Nanobody variants against a Pseudomonas beta-lactamase

An arginine on one strand of the target, a Pseudomonas beta-lactamase, meets five residues of the starting nanobody: two glutamates, a tyrosine, an asparagine and a leucine.

Target sequence: MDLPVRVNGKARIDYTQDTLFGPMAKHVECQVSLQQQPGWTVLKVFQPLPDDLHAAHTVVFALEGRRTSAIVKDRQRLSDHSLRLELETQ

Starting nanobody: QVQLVESGGGLAKPGGSLRLSCVATGTIIRGYIVGWYRQAPGKDRELVAEIDLGGSTVYADSVKGRFTISRDDAKNAVYLQMSDLKSEDTAVYYCNILSMFRRNRNGRLPEYWGQGTRVTVSS

A model of the two together, with the target as the first chain:
Amino acid sequence: MDLPVRVNGKARIDYTQDTLFGPMAKHVECQVSLQQQPGWTVLKVFQPLPDDLHAAHTVVFALEGRRTSAIVKDRQRLSDHSLRLELETQ
Amino acid sequence: QVQLVESGGGLAKPGGSLRLSCVATGTIIRGYIVGWYRQAPGKDRELVAEIDLGGSTVYADSVKGRFTISRDDAKNAVYLQMSDLKSEDTAVYYCNILSMFRRNRNGRLPEYWGQGTRVTVSS
């Protein structure tokens, strides 16, 4: 049985959002907590974070020398105002 | 067909410098996150440096202050200036590009790797 991998740290998150001119890539540096196990990945993003990150379609970030690229499948603002993203990684 | 061709590797002494280049054909790199990874014998491939579409950079802690990534979208090229080389920098260095915009048929973001260029740092 594999244990969940948990990694905390500061990451530059590259993400996409829709605009009048089609999808645009943006980036932000945030404190994050990543939980991973086979078939299931969750990224928690702590404040401060940009308001438009909630609507991101894709995210790319690196922690501990490992890049994750993913589609955002679900999103939730938490009571501490952090953002929880459920990711389908590639 | 997309191809990434690395060059500039070789033998260096500790404290020396090398400049790696990566030239892409078959696509235009402007829409990609581009980067350099390395793999030492018996170790996993690790991120060295990455530069996004807007010029924002990320570096591995082990290379901060010593390596500089840059991109020249007009030349379709990515560079890694390596200074103050150390024996732990010995590895095969790979160029990578990752699209942020288009998913292929399988739902994956297009990603391409070069064949690698070897860097050896020995005293």

Numbering is sequential along each chain, with no antibody scheme. That arginine is target Arg67, and every mutation is in the binder. All structures are computed rather than measured, as is each call on whether binding rises, falls or holds. Each variant is built on the running best, initially the starting nanobody, and its mutations are dropped unless noted as kept.

1. This variant has arginine in place of Asn96 and isoleucine in place of Phe101, both in CDR3. Asn96 hydrogen-bonds to target Arg67, and Phe101 rests on target Pro23, Met24 and Ala25. The predicted call is that the pair greatly reduces binding. No reliable complex emerges. Repulsion between the new arginine and Arg67 is plausible, though neither mutation is tested alone.

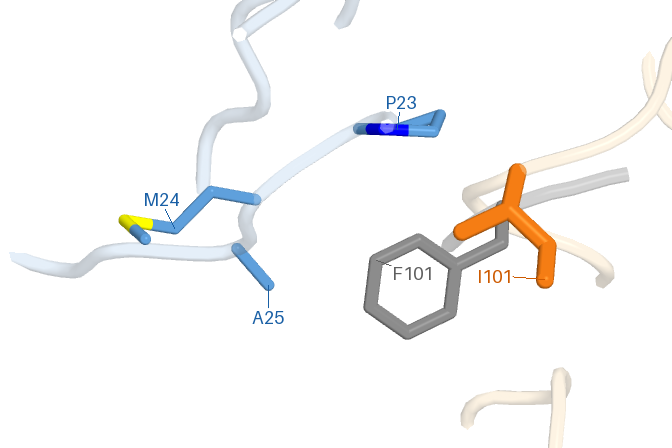
Isoleucine in place of Phe101 near target Pro23, Met24 and Ala25, with the old side chain gray, the new orange and target residues blue. Throughout, dashed lines are the polar contacts of just the one model drawn; the description keeps to bonds found in a majority of the models.

2. Tyrosine goes in place of Ile33 in CDR1, with valine in place of Arg103 and serine in place of Arg108 in CDR3. On the target, Ile33 touches Asp14 and Val60, Arg103 touches Ile71, and Arg108 touches Gln90. According to the prediction, this variant binds far worse than the running best. Its placement is uncertain, so contacts cannot show which mutation is responsible.

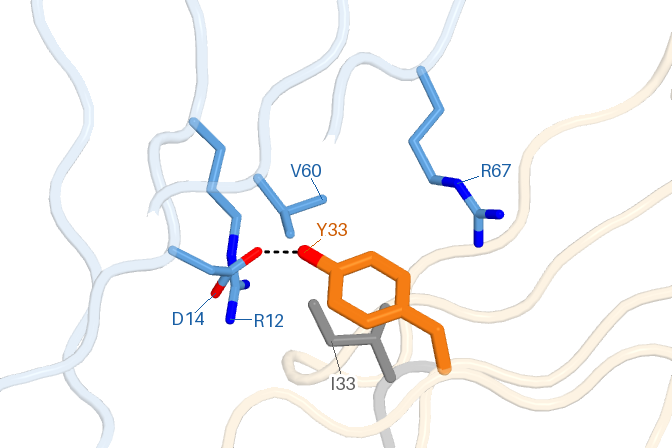
Tyrosine in place of Ile33, with target Asp14, Val60 and Arg67.

3. CDR3 takes alanine in place of Met100 and tyrosine in place of Phe101. Met100 lies across target Asp14, Tyr15, Thr16 and Val60, while Phe101 covers target Pro23 to Ala25. Against the running best, computed binding is judged far worse. There is no dependable pose. Alanine may be too short to fill the methionine's space, and the added hydroxyl may also cost something.

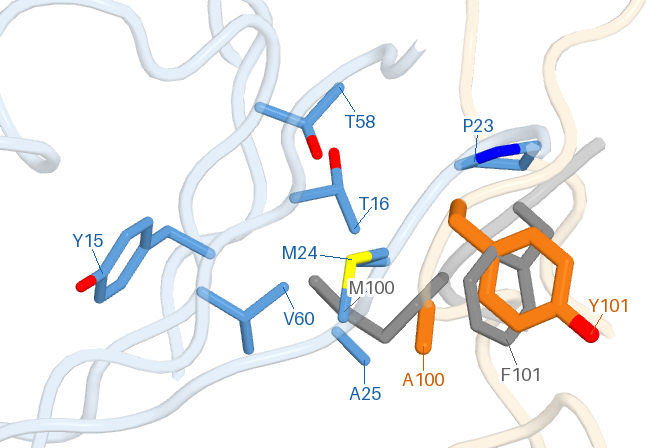
Alanine in place of Met100 and tyrosine in place of Phe101, with target Thr16, Pro23 and Val60.

4. The mutations are tyrosine in place of Asp52, in CDR2, and histidine in place of Phe101. Asp52 touches target Arg12 and the like-charged Asp14, and hydrogen-bonds to target His27; Phe101 sits on the target's Pro23 patch. The predicted call is reduced binding. Tyr52 meets target Asp14 and Val60 but lacks the His27 bond, His101 only grazes the patch, and binder Glu50 loses its salt bridge to Arg12. Lost polar pairing and thinner packing probably both contribute.

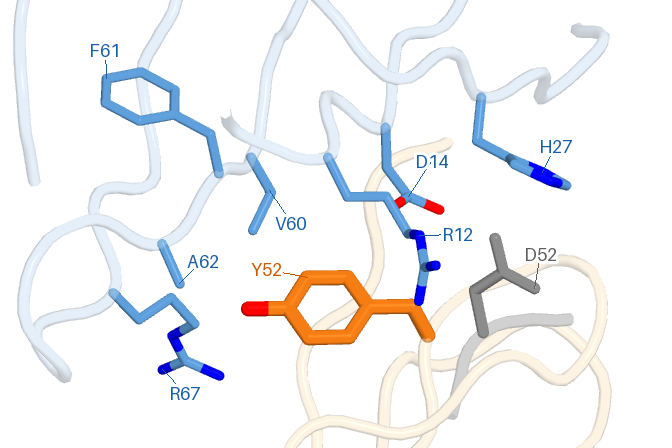
Tyrosine in place of Asp52, with target Arg12, Asp14, His27 and Val60.

5. Aspartate goes in place of Leu109, a CDR3 residue that leans on target Gln90 and makes a backbone hydrogen bond to it. The prediction has this variant binding far worse than the running best. The nanobody cannot be placed with confidence. The position seems to want nonpolar bulk, which a short, charged side chain cannot supply.

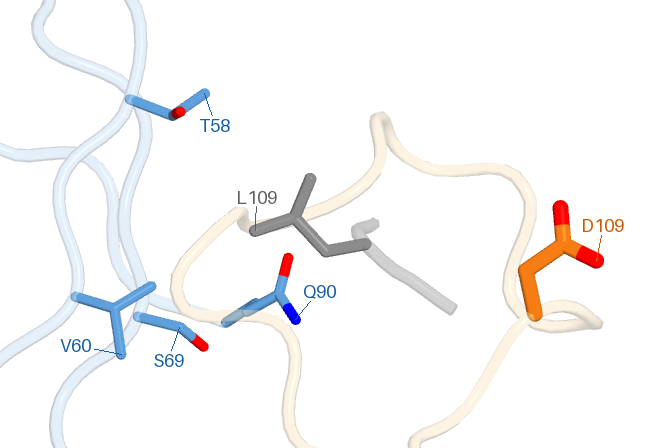
Aspartate in place of Leu109, overlaid on the earlier pose, with target Thr58 and Gln90.

6. This variant carries lysine in place of Thr57, leucine in place of Asn96 and tyrosine in place of Leu98. Thr57, in CDR2, brushes target Arg12; Asn96 bonds to target Arg67; Leu98 lies against target Val60 and Arg67. Its modelled binding is judged far worse than the running best's. No trustworthy pose results. Removing a hydrogen-bond partner and adding bulk beside Arg67 may be to blame.

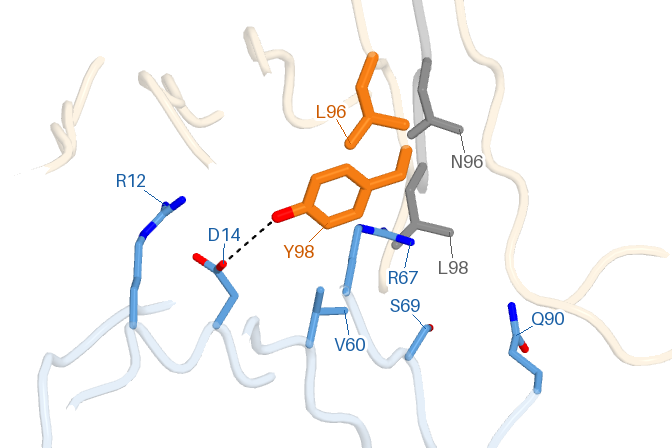
Tyrosine in place of Leu98 and leucine in place of Asn96, with target Val60 and Arg67.

7. CDR3 takes leucine in place of both Met100 and Phe101, and glycine in place of Leu109. The old residues touch the target around Asp14, Pro23 and Gln90, respectively. The predicted call is sharply reduced binding. The arrangement of the complex is unresolved. Losing the Leu109 side chain is a reasonable suspect, given variant 5, but is not isolated here.

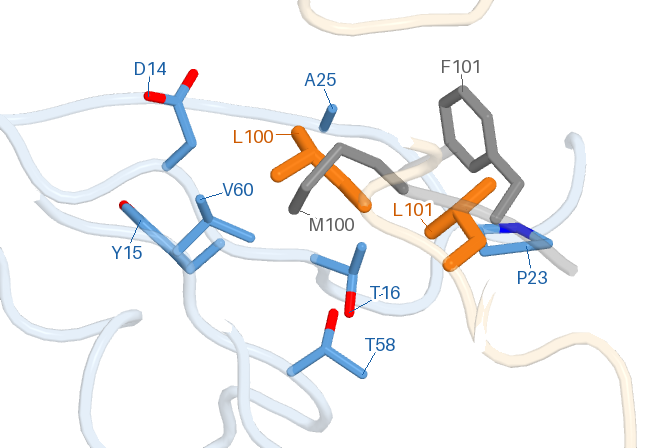
Leucine in place of Met100 and Phe101, overlaid on the earlier pose, with target Asp14, Pro23 and Val60.

8. Tyrosine goes in place of Thr57, which has only glancing contact with target Arg12. According to the prediction, the variant binds worse than the running best. Tyr57 finds no lasting partner. Binder Leu53 and Met100 gain packing, but Glu50 and Ser56 lose their bonds to target Arg12, and Asp52 its bond to target His27. The ring may act indirectly, by shifting CDR2.

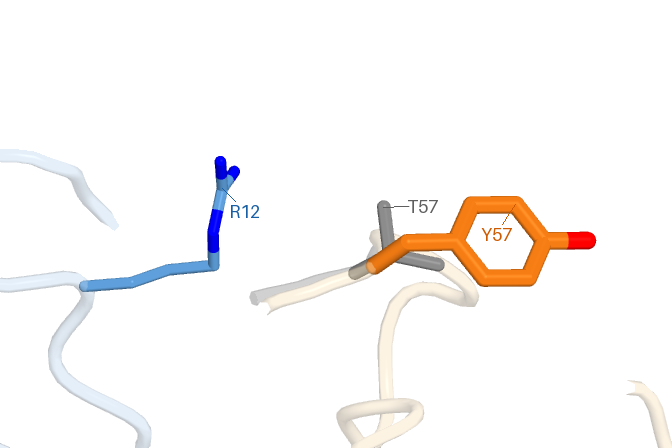
Tyrosine in place of Thr57, with target Arg12.

9. This variant has asparagine in place of Asp52 and leucine in place of Met100. Both old residues touch target Asp14, with Asp52 bringing a second negative charge close to it. Against the running best, computed binding is judged better, and both mutations are kept. Asn52 retains the contacts with target Arg12 and His27 and now hydrogen-bonds to Asp14. Leu100 touches just target Asp14 and Val60. Turning a repulsion into a hydrogen bond is the likely benefit, although the two mutations are not separated.

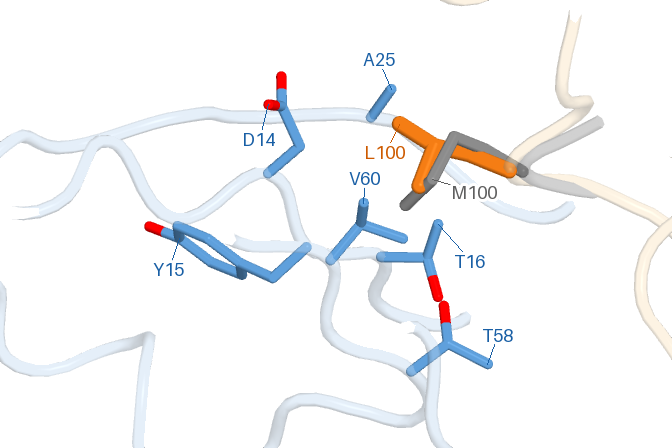
Leucine in place of Met100, with target Asp14, Tyr15, Thr16 and Val60.

10. The mutations are tyrosine in place of Ile33, lysine in place of Leu100 and histidine in place of Arg108. Ile33 and Leu100 share target Asp14 and Val60, and Arg108 meets target Gln90. The predicted call is a large loss of binding. No reliable pose is found. A bulky ring or a charge may suit the nonpolar Val60 surface poorly.

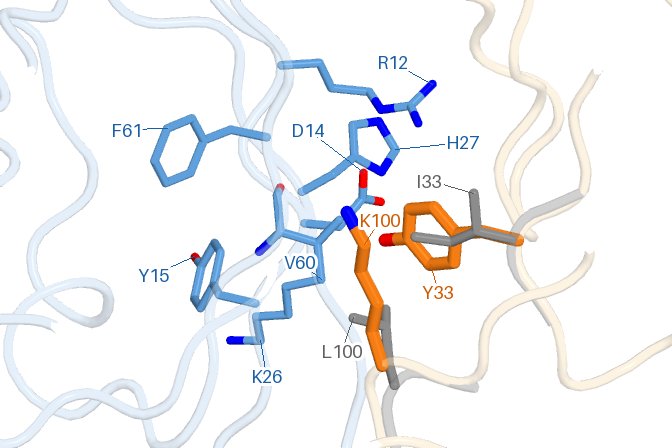
Tyrosine in place of Ile33 and lysine in place of Leu100, overlaid on the earlier pose, with target Asp14 and Val60.

11. Isoleucine goes in place of Thr57, keeping the branched shape but removing the hydroxyl of a residue that skims target Arg12. The prediction has this variant binding far worse than the running best. Ile57 skims Arg12 too, and binder Asn52 gains packing against target Asp14. These contacts do not explain the drop.

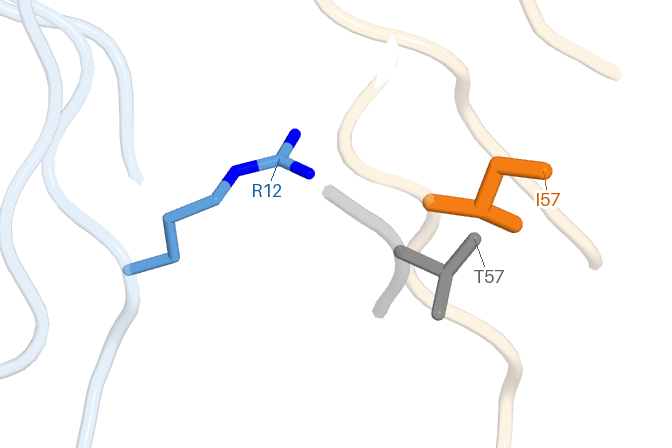
Isoleucine in place of Thr57, with target Arg12.

12. CDR2 takes alanine in place of Gly54, which has no consistent contact with the target. Modelled binding is judged better than the running best's, and the mutation is kept. Ala54 lightly touches target His27. That small contact may help, or alanine may steady the loop by allowing fewer backbone shapes than glycine.

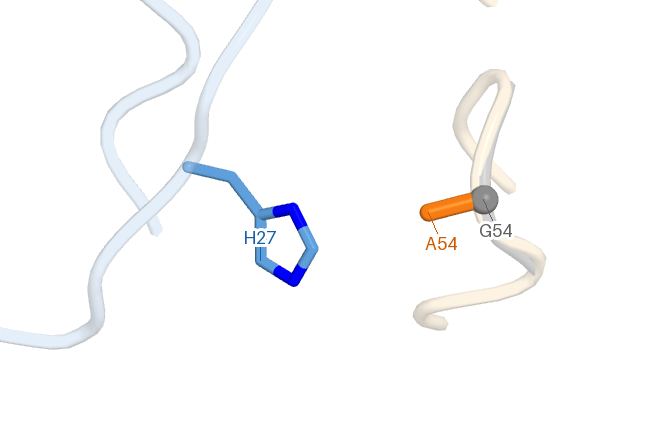
Alanine in place of Gly54, with target His27.

13. This variant has glutamine in place of Glu50 and lysine in place of Ser56, both in CDR2. Glu50 forms salt bridges with target Arg12 and Arg67; Ser56 makes a backbone hydrogen bond to Arg12 and touches target His27. The predicted call is greatly reduced binding. The complex has no well-defined pose. Removing a negative charge and adding a positive one near two arginines probably spoils the charge match.

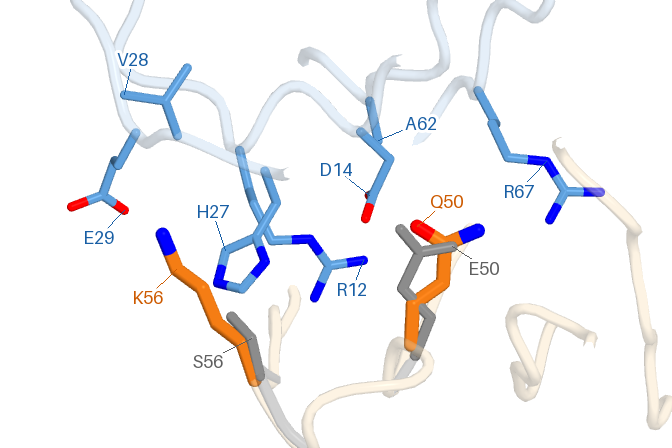
Glutamine in place of Glu50 and lysine in place of Ser56, overlaid on the earlier pose, with target Arg12, His27 and Arg67.

14. Arginine goes in place of Ile51, a CDR2 residue that hardly reaches target Arg12. According to the prediction, the variant binds worse than the running best. Arg51 makes no stable target contact, so the interface offers little explanation. This position usually faces a nanobody's core, where a charge could disturb the fold.

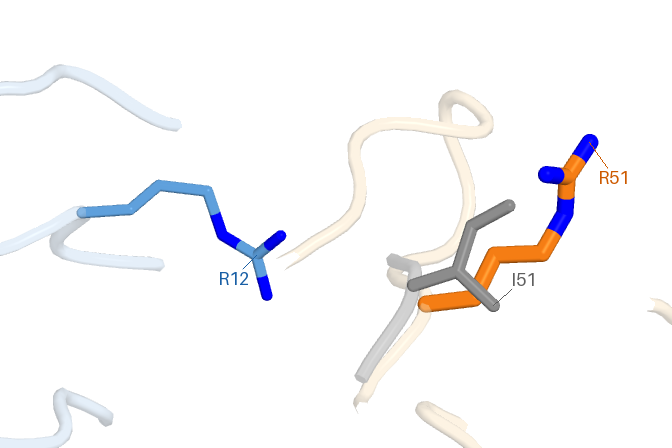
Arginine in place of Ile51, with target Arg12.

15. The mutations are histidine in place of Ser56, tyrosine in place of Phe101 and glutamate in place of Leu109. In the running best, Ser56 meets target Arg12 and His27, Phe101 covers target Thr16 and the Pro23 patch, and Leu109 touches target Thr58 and Gln90. Computed binding is judged far worse. No convincing pose emerges. An acid at position 109 echoes variant 5, though the other mutations may contribute.

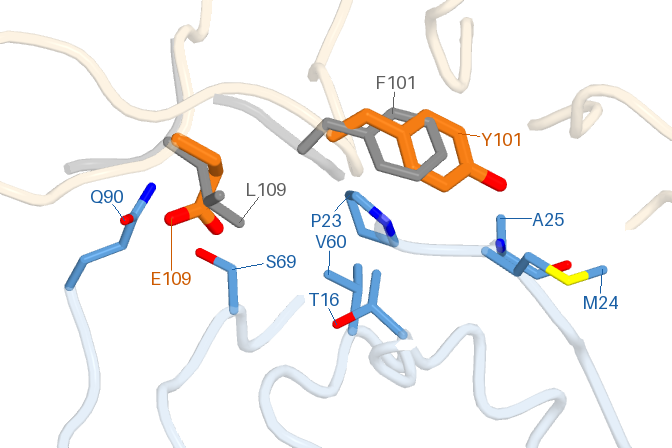
Tyrosine in place of Phe101 and glutamate in place of Leu109, overlaid on the earlier pose, with target Pro23 and Gln90.

16. CDR3 takes leucine in place of both Arg103 and Glu111. Arg103 hydrogen-bonds to target Thr58 and rests on target Ile71, while Glu111 forms a salt bridge with target Arg67. The predicted call is reduced binding. Leu103 still meets Ile71 and binder Leu100 gains a backbone bond to Thr58, but Leu111 scarcely reaches Arg67. The missing salt bridge is a likely cost.

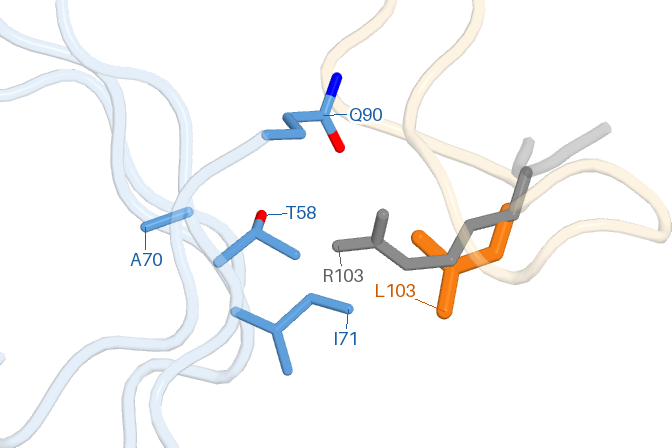
Leucine in place of Arg103, with target Thr58 and Ile71.

17. This variant carries tryptophan in place of Ile33 and valine in place of Leu100, two residues lying against target Asp14 and Val60. The prediction has it binding far worse than the running best. Trp33 hydrogen-bonds to Asp14 and spreads over target Val60, Phe61, Ala62 and Arg67, and Val100 adds contacts with target Tyr15 and Thr58. However, binder Tyr37, Leu47 and Glu50 lose their bonds to target Arg67, Gly65 and Arg12, respectively. The large ring may lever the nanobody away from these anchors.

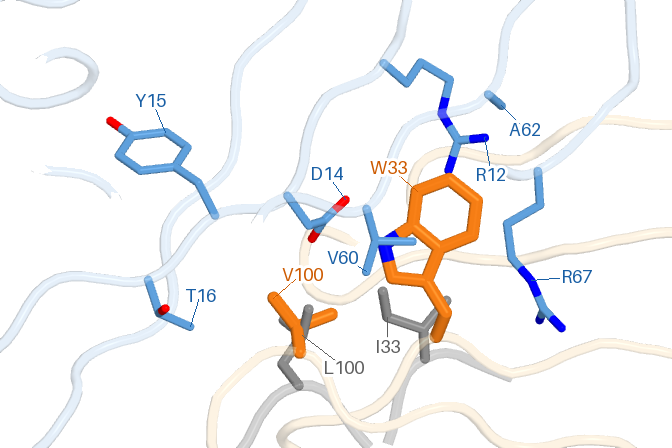
Tryptophan in place of Ile33 and valine in place of Leu100, with target Asp14, Val60 and Arg67.

18. The mutations are isoleucine in place of Thr57, leucine in place of Phe101 and aspartate in place of Asn104. Thr57 grazes target Arg12, Phe101 covers target Thr16 and the Pro23 patch, and Asn104, in CDR3, has no regular target partner. Against the running best, modelled binding is judged better, and all three are kept. Leu101 holds the patch without Thr16, Ile57 still grazes Arg12, and Asp104 finds no steady contact. Binder Arg103 moves from target Ile71 to His57, and Leu100 leaves target Val60. The contacts do not explain the gain, and Ile57 alone fares far worse in variant 11, so its effect may depend on the surrounding sequence.

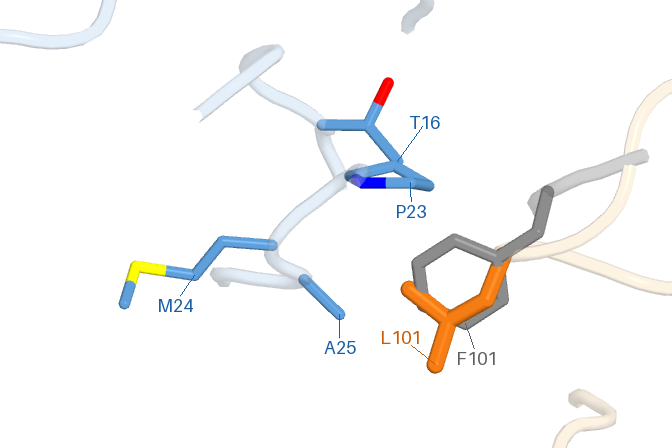
Leucine in place of Phe101, with target Thr16, Pro23, Met24 and Ala25.

Variant 18 is the best overall and is predicted to bind far better than the starting nanobody. It carries Asn52 and Leu100 from variant 9, Ala54 from variant 12, and its own Ile57, Leu101 and Asp104.

Final nanobody: QVQLVESGGGLAKPGGSLRLSCVATGTIIRGYIVGWYRQAPGKDRELVAEINLAGSIVYADSVKGRFTISRDDAKNAVYLQMSDLKSEDTAVYYCNILSLLRRDRNGRLPEYWGQGTRVTVSS

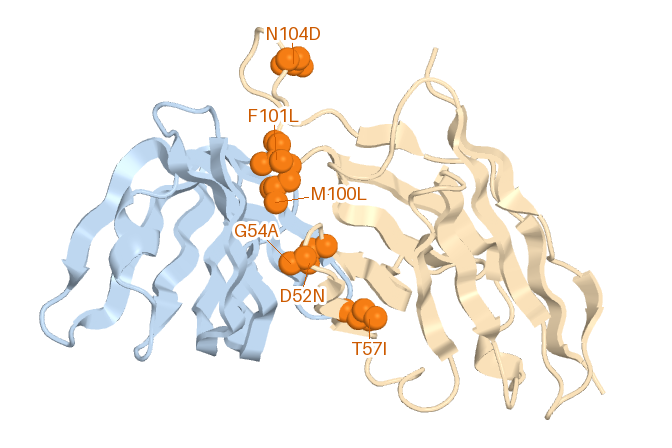
The whole final complex, with the target pale blue, the binder pale orange and side chains that differ from the start as orange spheres.

The predictions favor a binder that satisfies the target's Arg12 and Arg67. An acid at binder position 50 bridges both, while Glu111, Tyr37 and Asn96 surround Arg67, Ser56 bonds to Arg12, and framework Leu47 pairs its backbone with target Gly65. Beside target Asp14 and His27, the favored design has a neutral hydrogen-bonding amide at 52 and alanine at 54, the only gain traced to a single mutation.

Around this polar network, the predictions favor medium-sized aliphatic side chains: Ile33 and Leu98 on target Val60, Leu100 on target Asp14 and Thr16, Leu101 on target Pro23 to Ala25, and Leu109 on target Gln90. As single mutations, aspartate at 109, arginine at 51, and tyrosine or isoleucine at 57 are disfavored, although isoleucine is tolerated in the final combination. Evidence from combined mutations also argues against large aromatics at 33 and against removing the arginines' polar partners. Extra packing is not expected to repay the loss of those bonds.